Scientist: How does a nanobody grip a site made largely of strands, where exposed hydrophobic side chains lie among charges of both signs? The target is an acyl dehydratase from Mycobacteriales.

Target sequence: MSDASDRLWADDLSVGQIFEFGAHFVSEDELVDFARAWDPQDFHTDPDVAGRGPYGGLIASGLHTMSIYQKLNVTGVLNNWRVIAGKRLGDVEFLRPVRPGDTLTGSTVIDAIEFDDRDRALVTSSAELRNAEGKPVMRTVVEAYVHARPGRAHT

Starting nanobody: EVQLVESGGGLVQPGGSLTLSCAASGFTVSGVNVAWYRQAPGKKRELVAGIVGDWRLIYADSVKGRFTISRDNAKNSVYLQMNSLRAEDTAVYYCAAVVFDPSLGEVVRYWGQGTLVTVSS

The predicted pose of the binder on its target:
């Protein structure tokens, strides 16, 4: 990030504003590699065991789905904001399995912007990841601090 | 080929009503982000109302309570019901959709050509 001068201040954001994610294709190799490292349950790592189980095939770890969300949120949204820090990743709901060959996209919507006396705001957003058929796979509510323009009056 | 075709614009008296329609082709509107935007002369294009996936409805504060966005999946169409129209609602209204294009491997925003709404005595 060589120059932050074009990034949005919290003052430039609005409640109800919608931000669109790009797309992420989920290969079997990435799905299995993630699971082996971080969530090595057999229905995430072994196609034969997964195929005989209740899911009928490999499914992504929920942690992998959350990581894909973070990548899409950073590349499509947060890189354009003057982000200070994430405060909370909450209310995570896994709504449909993610499988090898899926492409994930999604949106985030600003729910609230709460300015404080330290030239920043707490921005609360709701997000939904969807598959290529438009069906939801994950939802979450995220809180992040974003820089406000210096000298903003706070209440 | 993705297309959005608006209709239903026209001249209307203050306090009147119009229904805008947006016929979509080349993709299915179900589960897709669809929205109405408007642009008055000399102003930036602004969001009027949106449907985020099958999840959320969003309205600009200036139209809340007066406008209703809806989607008819069977007709592959998006509507904007506009009631209690005011002079400041005069604008070109655009339908938009955000669609994953598998041939490009990317998400693309598509716009219609717009339909003019004029609110005048």
């Amino acid at each position: 990030m060589s120059d932050a001068s074009d990034r949005l201040w919290a003052d430039d954001l609005s409640v109800g504003q919608i931000f669109e994610f790009g797309a992420h294709f989920v290969s079997e190799d990435e799905l299995v590699d993630f699971a082996r490292a971080w969530d090595p349950q057999d229905f995430h790592t072994d196609p034969d065991v997964a195929g005989r189980g209740p899911y009928g095939g490999l499914i992504a770890s929920g942690l992998h789905t959350m990581s894909i969300y973070q990548k899409l949120n950073v590349t499509g949204v947060l890189n354009n904001w003057r982000v200070i820090a994430g405060k909370r990743l909450g209310d995570v709901e896994f709504l449909r399995p993610v499988r090898p060959g899926d492409t994930l996209t999604g949106s985030t919507v600003i729910d609230a912007i709460e300015f404080d006396d330290r030239d920043r705001a707490l921005v609360t957003s709701s997000a939904e990841l969807r598959n290529a058929e438009g069906k939801p796979v994950m939802r979450t509510v995220v809180e992040a601090y974003v820089h406000a323009r210096p000298g903003r009056a706070h209440t | 080929e993705v297309q959005l075709v608006e209709s239903g614009g026209g001249l209307v008296q203050p306090g009147g009503s119009l229904t805008l329609s947006c016929a979509a082709s080349g993709f299915t509107v179900s589960g897709v982000n669809v929205a109405w935007y408007r642009q008055a002369p000399g102003k930036k294009r602004e969001l009027v109302a949106g449907i985020v996936g099958d999840w959320r409805l969003i309205y600009a504060d200036s139209v809340k309570g007066r406008f209703t966005i809806s989607r008819d999946n069977a007709k592959n169409s998006v509507y904007l019901q506009m009631n209690s129209l005011r002079a400041e609602d005069t604008a070109v209204y655009y339908c938009a959709a955000v669609v994953f294009d598998p041939s490009l491997g990317e998400v693309v925003r598509y716009w219609g050509q717009g339909t003019l709404v004029t609110v005048s005595s």

Colleague: It has to cover the greasy patches without leaving buried charges unpartnered. Every structure and binding outcome here is computed, not measured.

Scientist: Binder I58, in CDR2, rests against target G16 and I18. What is the expected affinity change for I58->V?

Colleague: None to speak of, so the starting design remains the incumbent. Valine still touches target I18, which suggests the extra carbon is dispensable.

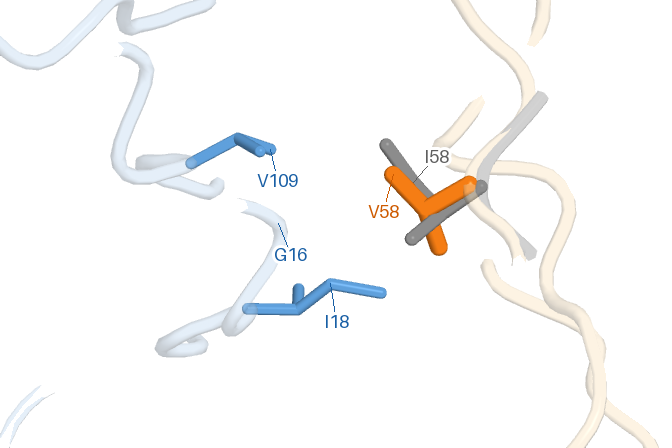
Binder I58->V near target G16, I18 and V109, with the old side chain gray, the new one orange and target residues blue. The close-ups each come from a single predicted structure, whose polar contacts are dashed; the text goes by what most predictions agree on, which may be fewer bonds.

Scientist: Binder N33, in CDR1, hydrogen-bonds to target E20, S107 and R130. What's the likely effect of N33->G?

Colleague: A large predicted loss in binding, with no reliable placement on the target. Glycine has no side chain to make those bonds, which probably anchor the loop.

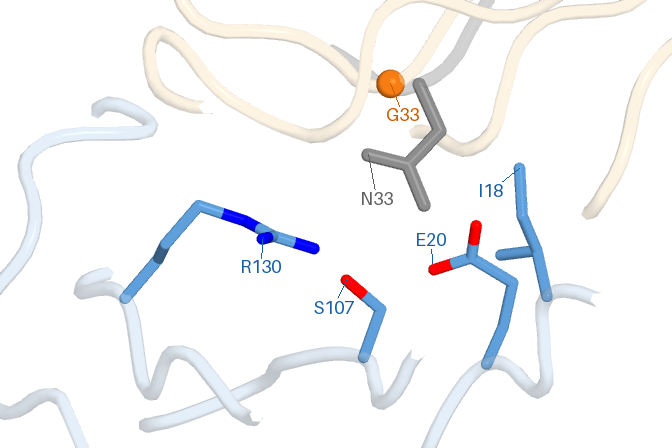
Binder N33->G near target I18, E20, S107 and R130.

Scientist: In CDR3, binder F100 lies against target A23, T103 and A132, and binder V107 against target G22. Judge the mutant with F100->I and V107->I: does binding drop?

Colleague: Yes, predicted binding drops sharply, and the docking becomes uncertain. Isoleucine may not span the patch the ring covers, but neither swap is tested alone.

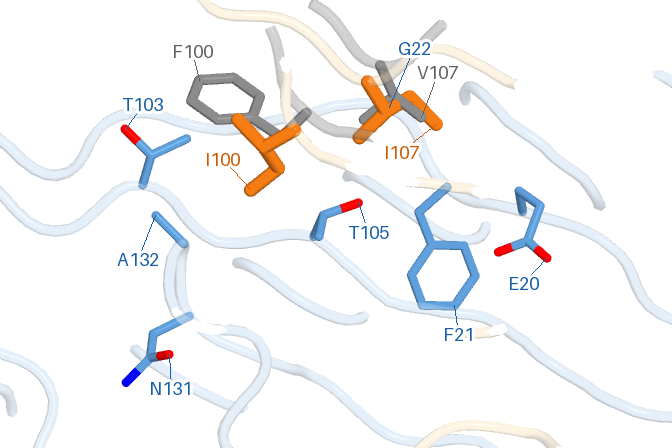
Binder F100->I and V107->I near target G22, T103, T105 and A132.

Scientist: Binder R109, in CDR3, forms a salt bridge with target E20. What affinity change is expected from R109->S, together with I58->V over target G16 and I18?

Colleague: A decrease. Valine touches target G16 and V109, while serine finds no lasting partner. Since I58->V alone changes little, the lost bridge is the likelier cause in this background.

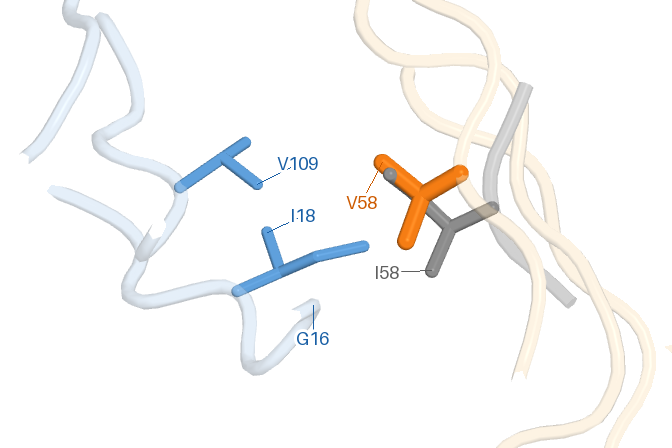
Binder I58->V near target G16, I18 and V109.

Scientist: Binder N33 bonds to target E20, S107 and R130, and binder V107 meets target G22. What's the likely effect of N33->F with V107->T?

Colleague: Much weaker predicted binding, and no convincing complex. A phenyl ring cannot replace asparagine's hydrogen bonds, though the more polar threonine may also contribute.

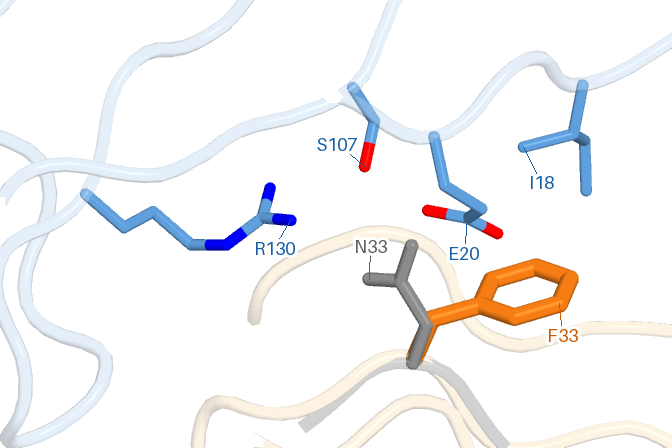
Binder N33->F, overlaid on the incumbent's pose, near target E20, S107 and R130.

Scientist: Binder V52, in CDR2, touches target I18. In CDR3, binder V98 leans on target E20, which binder R109 pairs with. Judge V52->R, V98->Y and R109->Y together: does binding drop?

Colleague: Yes, steeply in the prediction, which settles on no clear arrangement. Crowding, a charge beside target I18 and the lost bridge could each be responsible.

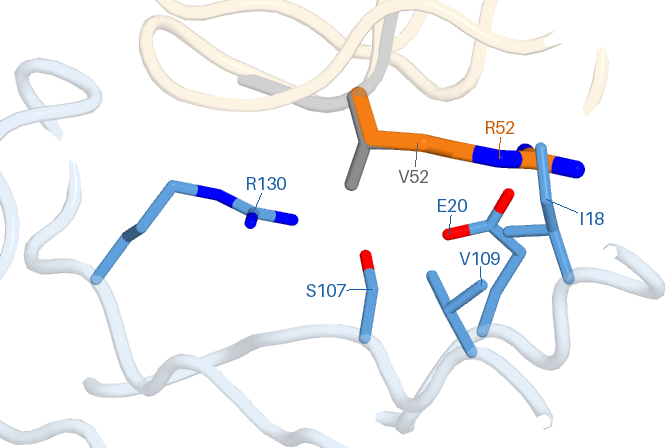
Binder V52->R, overlaid on the incumbent's pose, near target I18, E20, V109 and R130.

Scientist: Back to binder N33 and its bonds to target E20, S107 and R130. What is the expected affinity change for N33->R?

Colleague: A large decrease, with no dependable pose. Arginine could in principle pair with target E20, but it is probably too long here and brings positive charge near target R130.

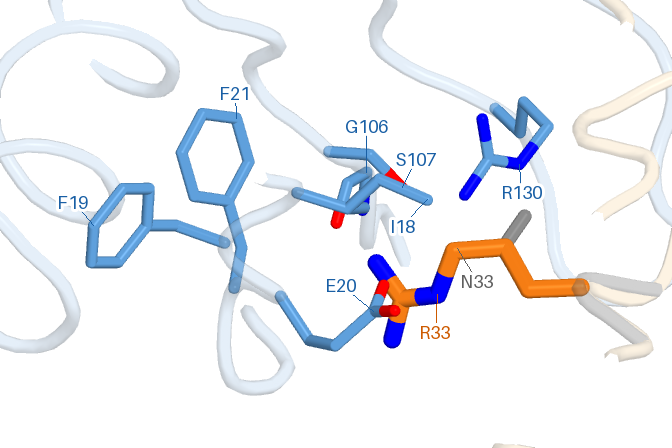
Binder N33->R, overlaid on the incumbent's pose, near target E20, S107 and R130.

Scientist: Binder G53, in CDR2, just grazes target E128 and R130. What's the likely effect of G53->D?

Colleague: A heavy loss in modelled binding, and the nanobody's position becomes unclear. There may be no room for a side chain, or target E128 may repel the acid.

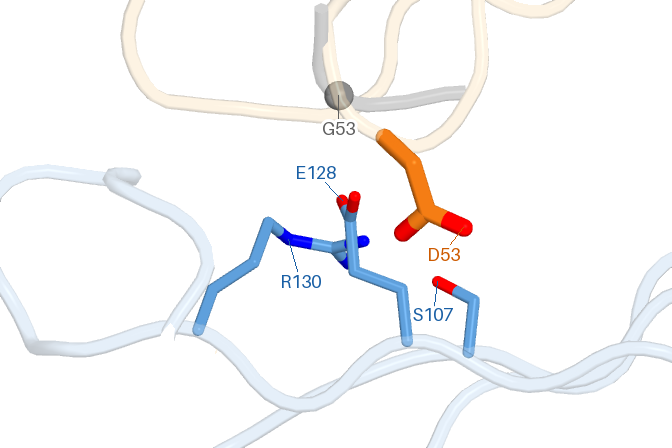
Binder G53->D, overlaid on the incumbent's pose, near target S107, E128 and R130.

Scientist: Binder R56, in CDR2, lies on target V109 and pairs with target D111. Binder I58 covers target G16 and I18, and binder V98 meets target E20. Judge R56->L, I58->L and V98->I: does binding drop?

Colleague: Yes, predicted binding falls a long way, leaving no trustworthy complex. Losing the charge facing target D111 is one plausible cause, but the other swaps may also fit poorly.

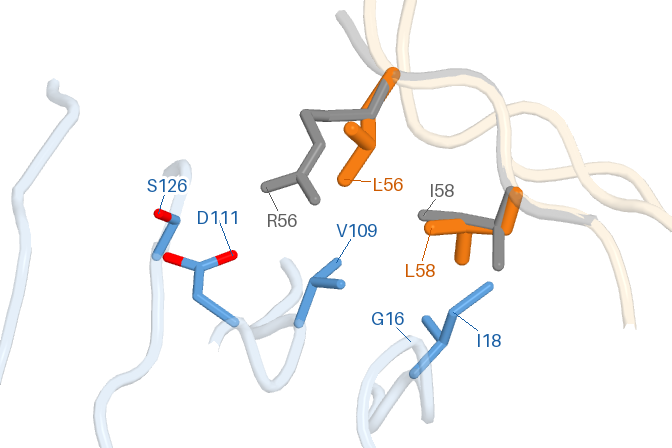
Binder I58->L and R56->L, overlaid on the incumbent's pose, near target G16, I18, V109 and D111.

Scientist: What affinity change is expected from N33->D, at the binder asparagine that bonds to target E20, S107 and R130?

Colleague: An increase, and this mutant becomes the incumbent. Aspartate keeps the hydrogen bond to target S107 and forms a salt bridge with target R130, apparently outweighing the like charge of nearby target E20. A need for a short polar side chain would also explain the glycine, phenylalanine and arginine results.

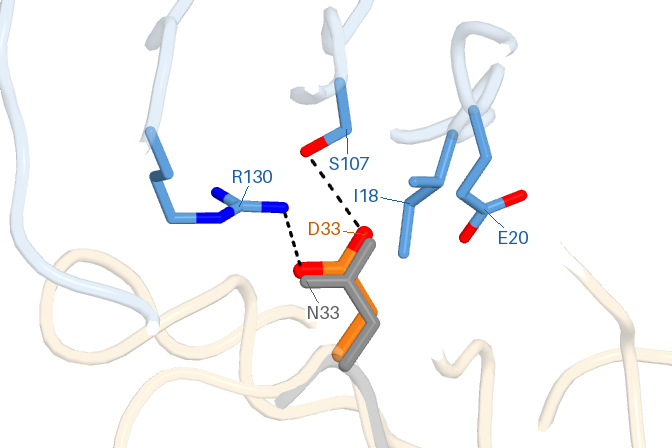
Binder N33->D near target I18, E20, S107 and R130.

Scientist: In this incumbent, binder I58 touches target G16, I18 and V109, while binder R56 still meets target V109 and D111. What's the likely effect of R56->K with I58->V?

Colleague: A predicted gain in binding, so both swaps join the incumbent. Valine covers target G16 and I18, while lysine only brushes target V109, D111 and S126. These lighter contacts don't explain the gain.

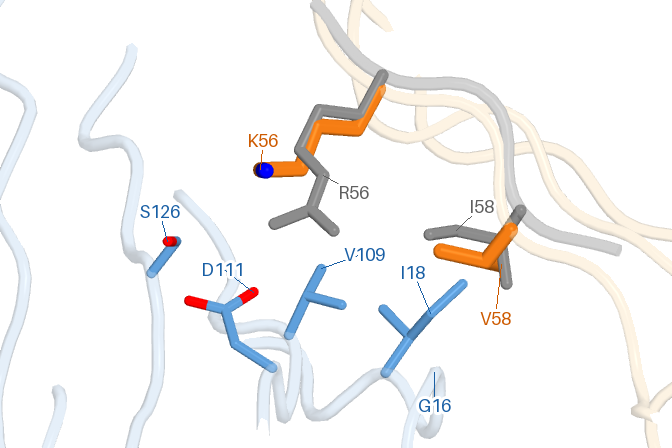
Binder I58->V and R56->K near target G16, I18, V109, D111 and S126.

Scientist: Binder V52 now sits against target I18 and V109. Judge V52->D: does binding drop?

Colleague: Yes, computed binding drops severely, and no clear docking emerges. Burying a charge against hydrophobic side chains is probably costly, consistent with the earlier mutant carrying arginine here.

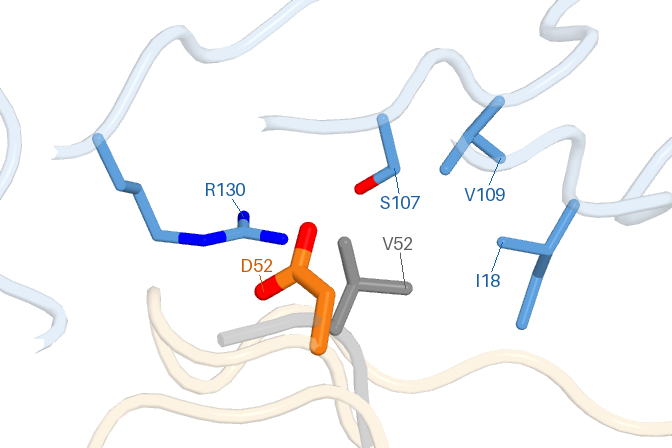
Binder V52->D, overlaid on the incumbent's pose, near target I18, S107, V109 and R130.

Scientist: Binder G31, in CDR1, skims target R130 and G134, and binder G50, in CDR2, skims target I18. Binder V107 rests on target G22 and T105. What is the expected affinity change for G31->N, G50->P and V107->A?

Colleague: A large decrease, without a reliable pose. Proline may distort the backbone, asparagine may crowd and alanine may lose packing, but their effects can't be separated.

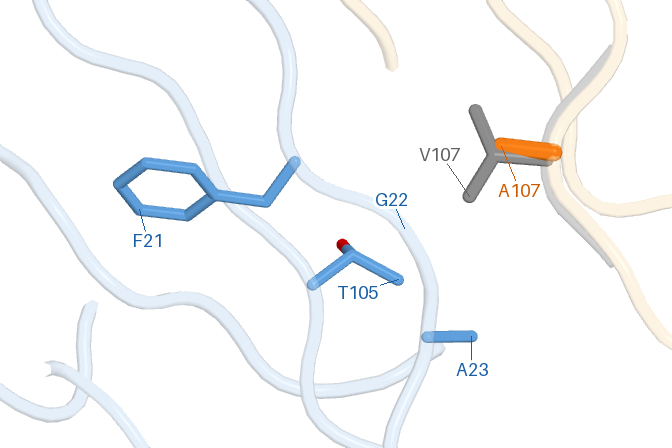
Binder V107->A, overlaid on the incumbent's pose, near target F21, G22, A23 and T105.

Scientist: Binder S103, in CDR3, has no persistent contact with the target. What's the likely effect of S103->A?

Colleague: No real change in predicted binding, so the incumbent keeps serine. Alanine doesn't engage the target either, which is presumably why.

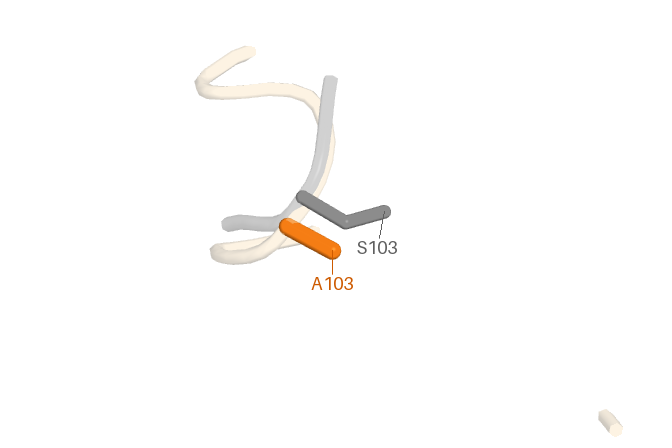
Binder S103->A, with no target residue close enough to draw.

Scientist: Binder L57, in CDR2, has no regular target partner, while binder V98 and R109 meet target E20, by packing and a salt bridge respectively. Judge L57->I, V98->A and R109->S: does binding drop?

Colleague: No, predicted binding climbs, and all three swaps are kept. Alanine still touches target E20, isoleucine and serine hold no target contact, and binder K56 gains a hydrogen bond to target S126. That bond may help, but no single swap can take the credit. R109->S also appears in an earlier losing mutant, so the bridge's value seems to depend on its surroundings.

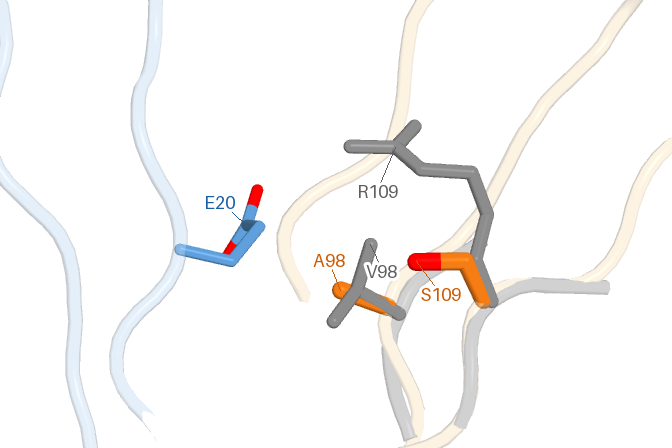
Binder V98->A and R109->S near target E20.

Scientist: Which design comes out best overall?

Colleague: This incumbent, carrying N33->D, R56->K, L57->I, I58->V, V98->A and R109->S. It is predicted to bind far better than the start, and its interface is modelled with confidence.

Final nanobody: EVQLVESGGGLVQPGGSLTLSCAASGFTVSGVDVAWYRQAPGKKRELVAGIVGDWKIVYADSVKGRFTISRDNAKNSVYLQMNSLRAEDTAVYYCAAAVFDPSLGEVVSYWGQGTLVTVSS

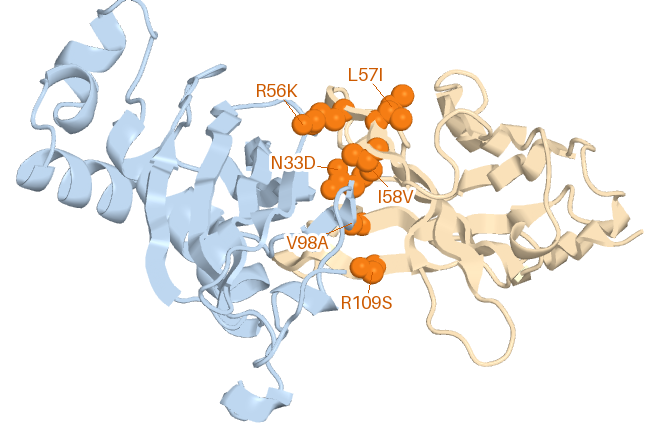
The whole final complex, target pale blue and binder pale orange, with side chains that differ from the start as orange spheres.

Scientist: So what does this target want from a binder?

Colleague: The predictions favor a short acid at binder position 33, reaching target S107 and R130, and compact hydrophobic residues at binder 52 and 58, over target I18. They favor keeping a positive side chain at binder 56, where the final lysine pairs with target D111 and bonds to target S126. A small residue suits binder 98, beside target E20.

Aromatics supply broad packing: binder W55, never varied, covers target S126, A127, E128 and R139, and binder F100 covers target A23, T103 and A132. Binder V107 adds contact with target T105.

On the binder, the predictions argue against glycine or bulk at 33, charge at 52 and aspartate at 53. Less certainly, because those swaps come in combinations, they also disfavor proline at 50 and losing the ring at 100.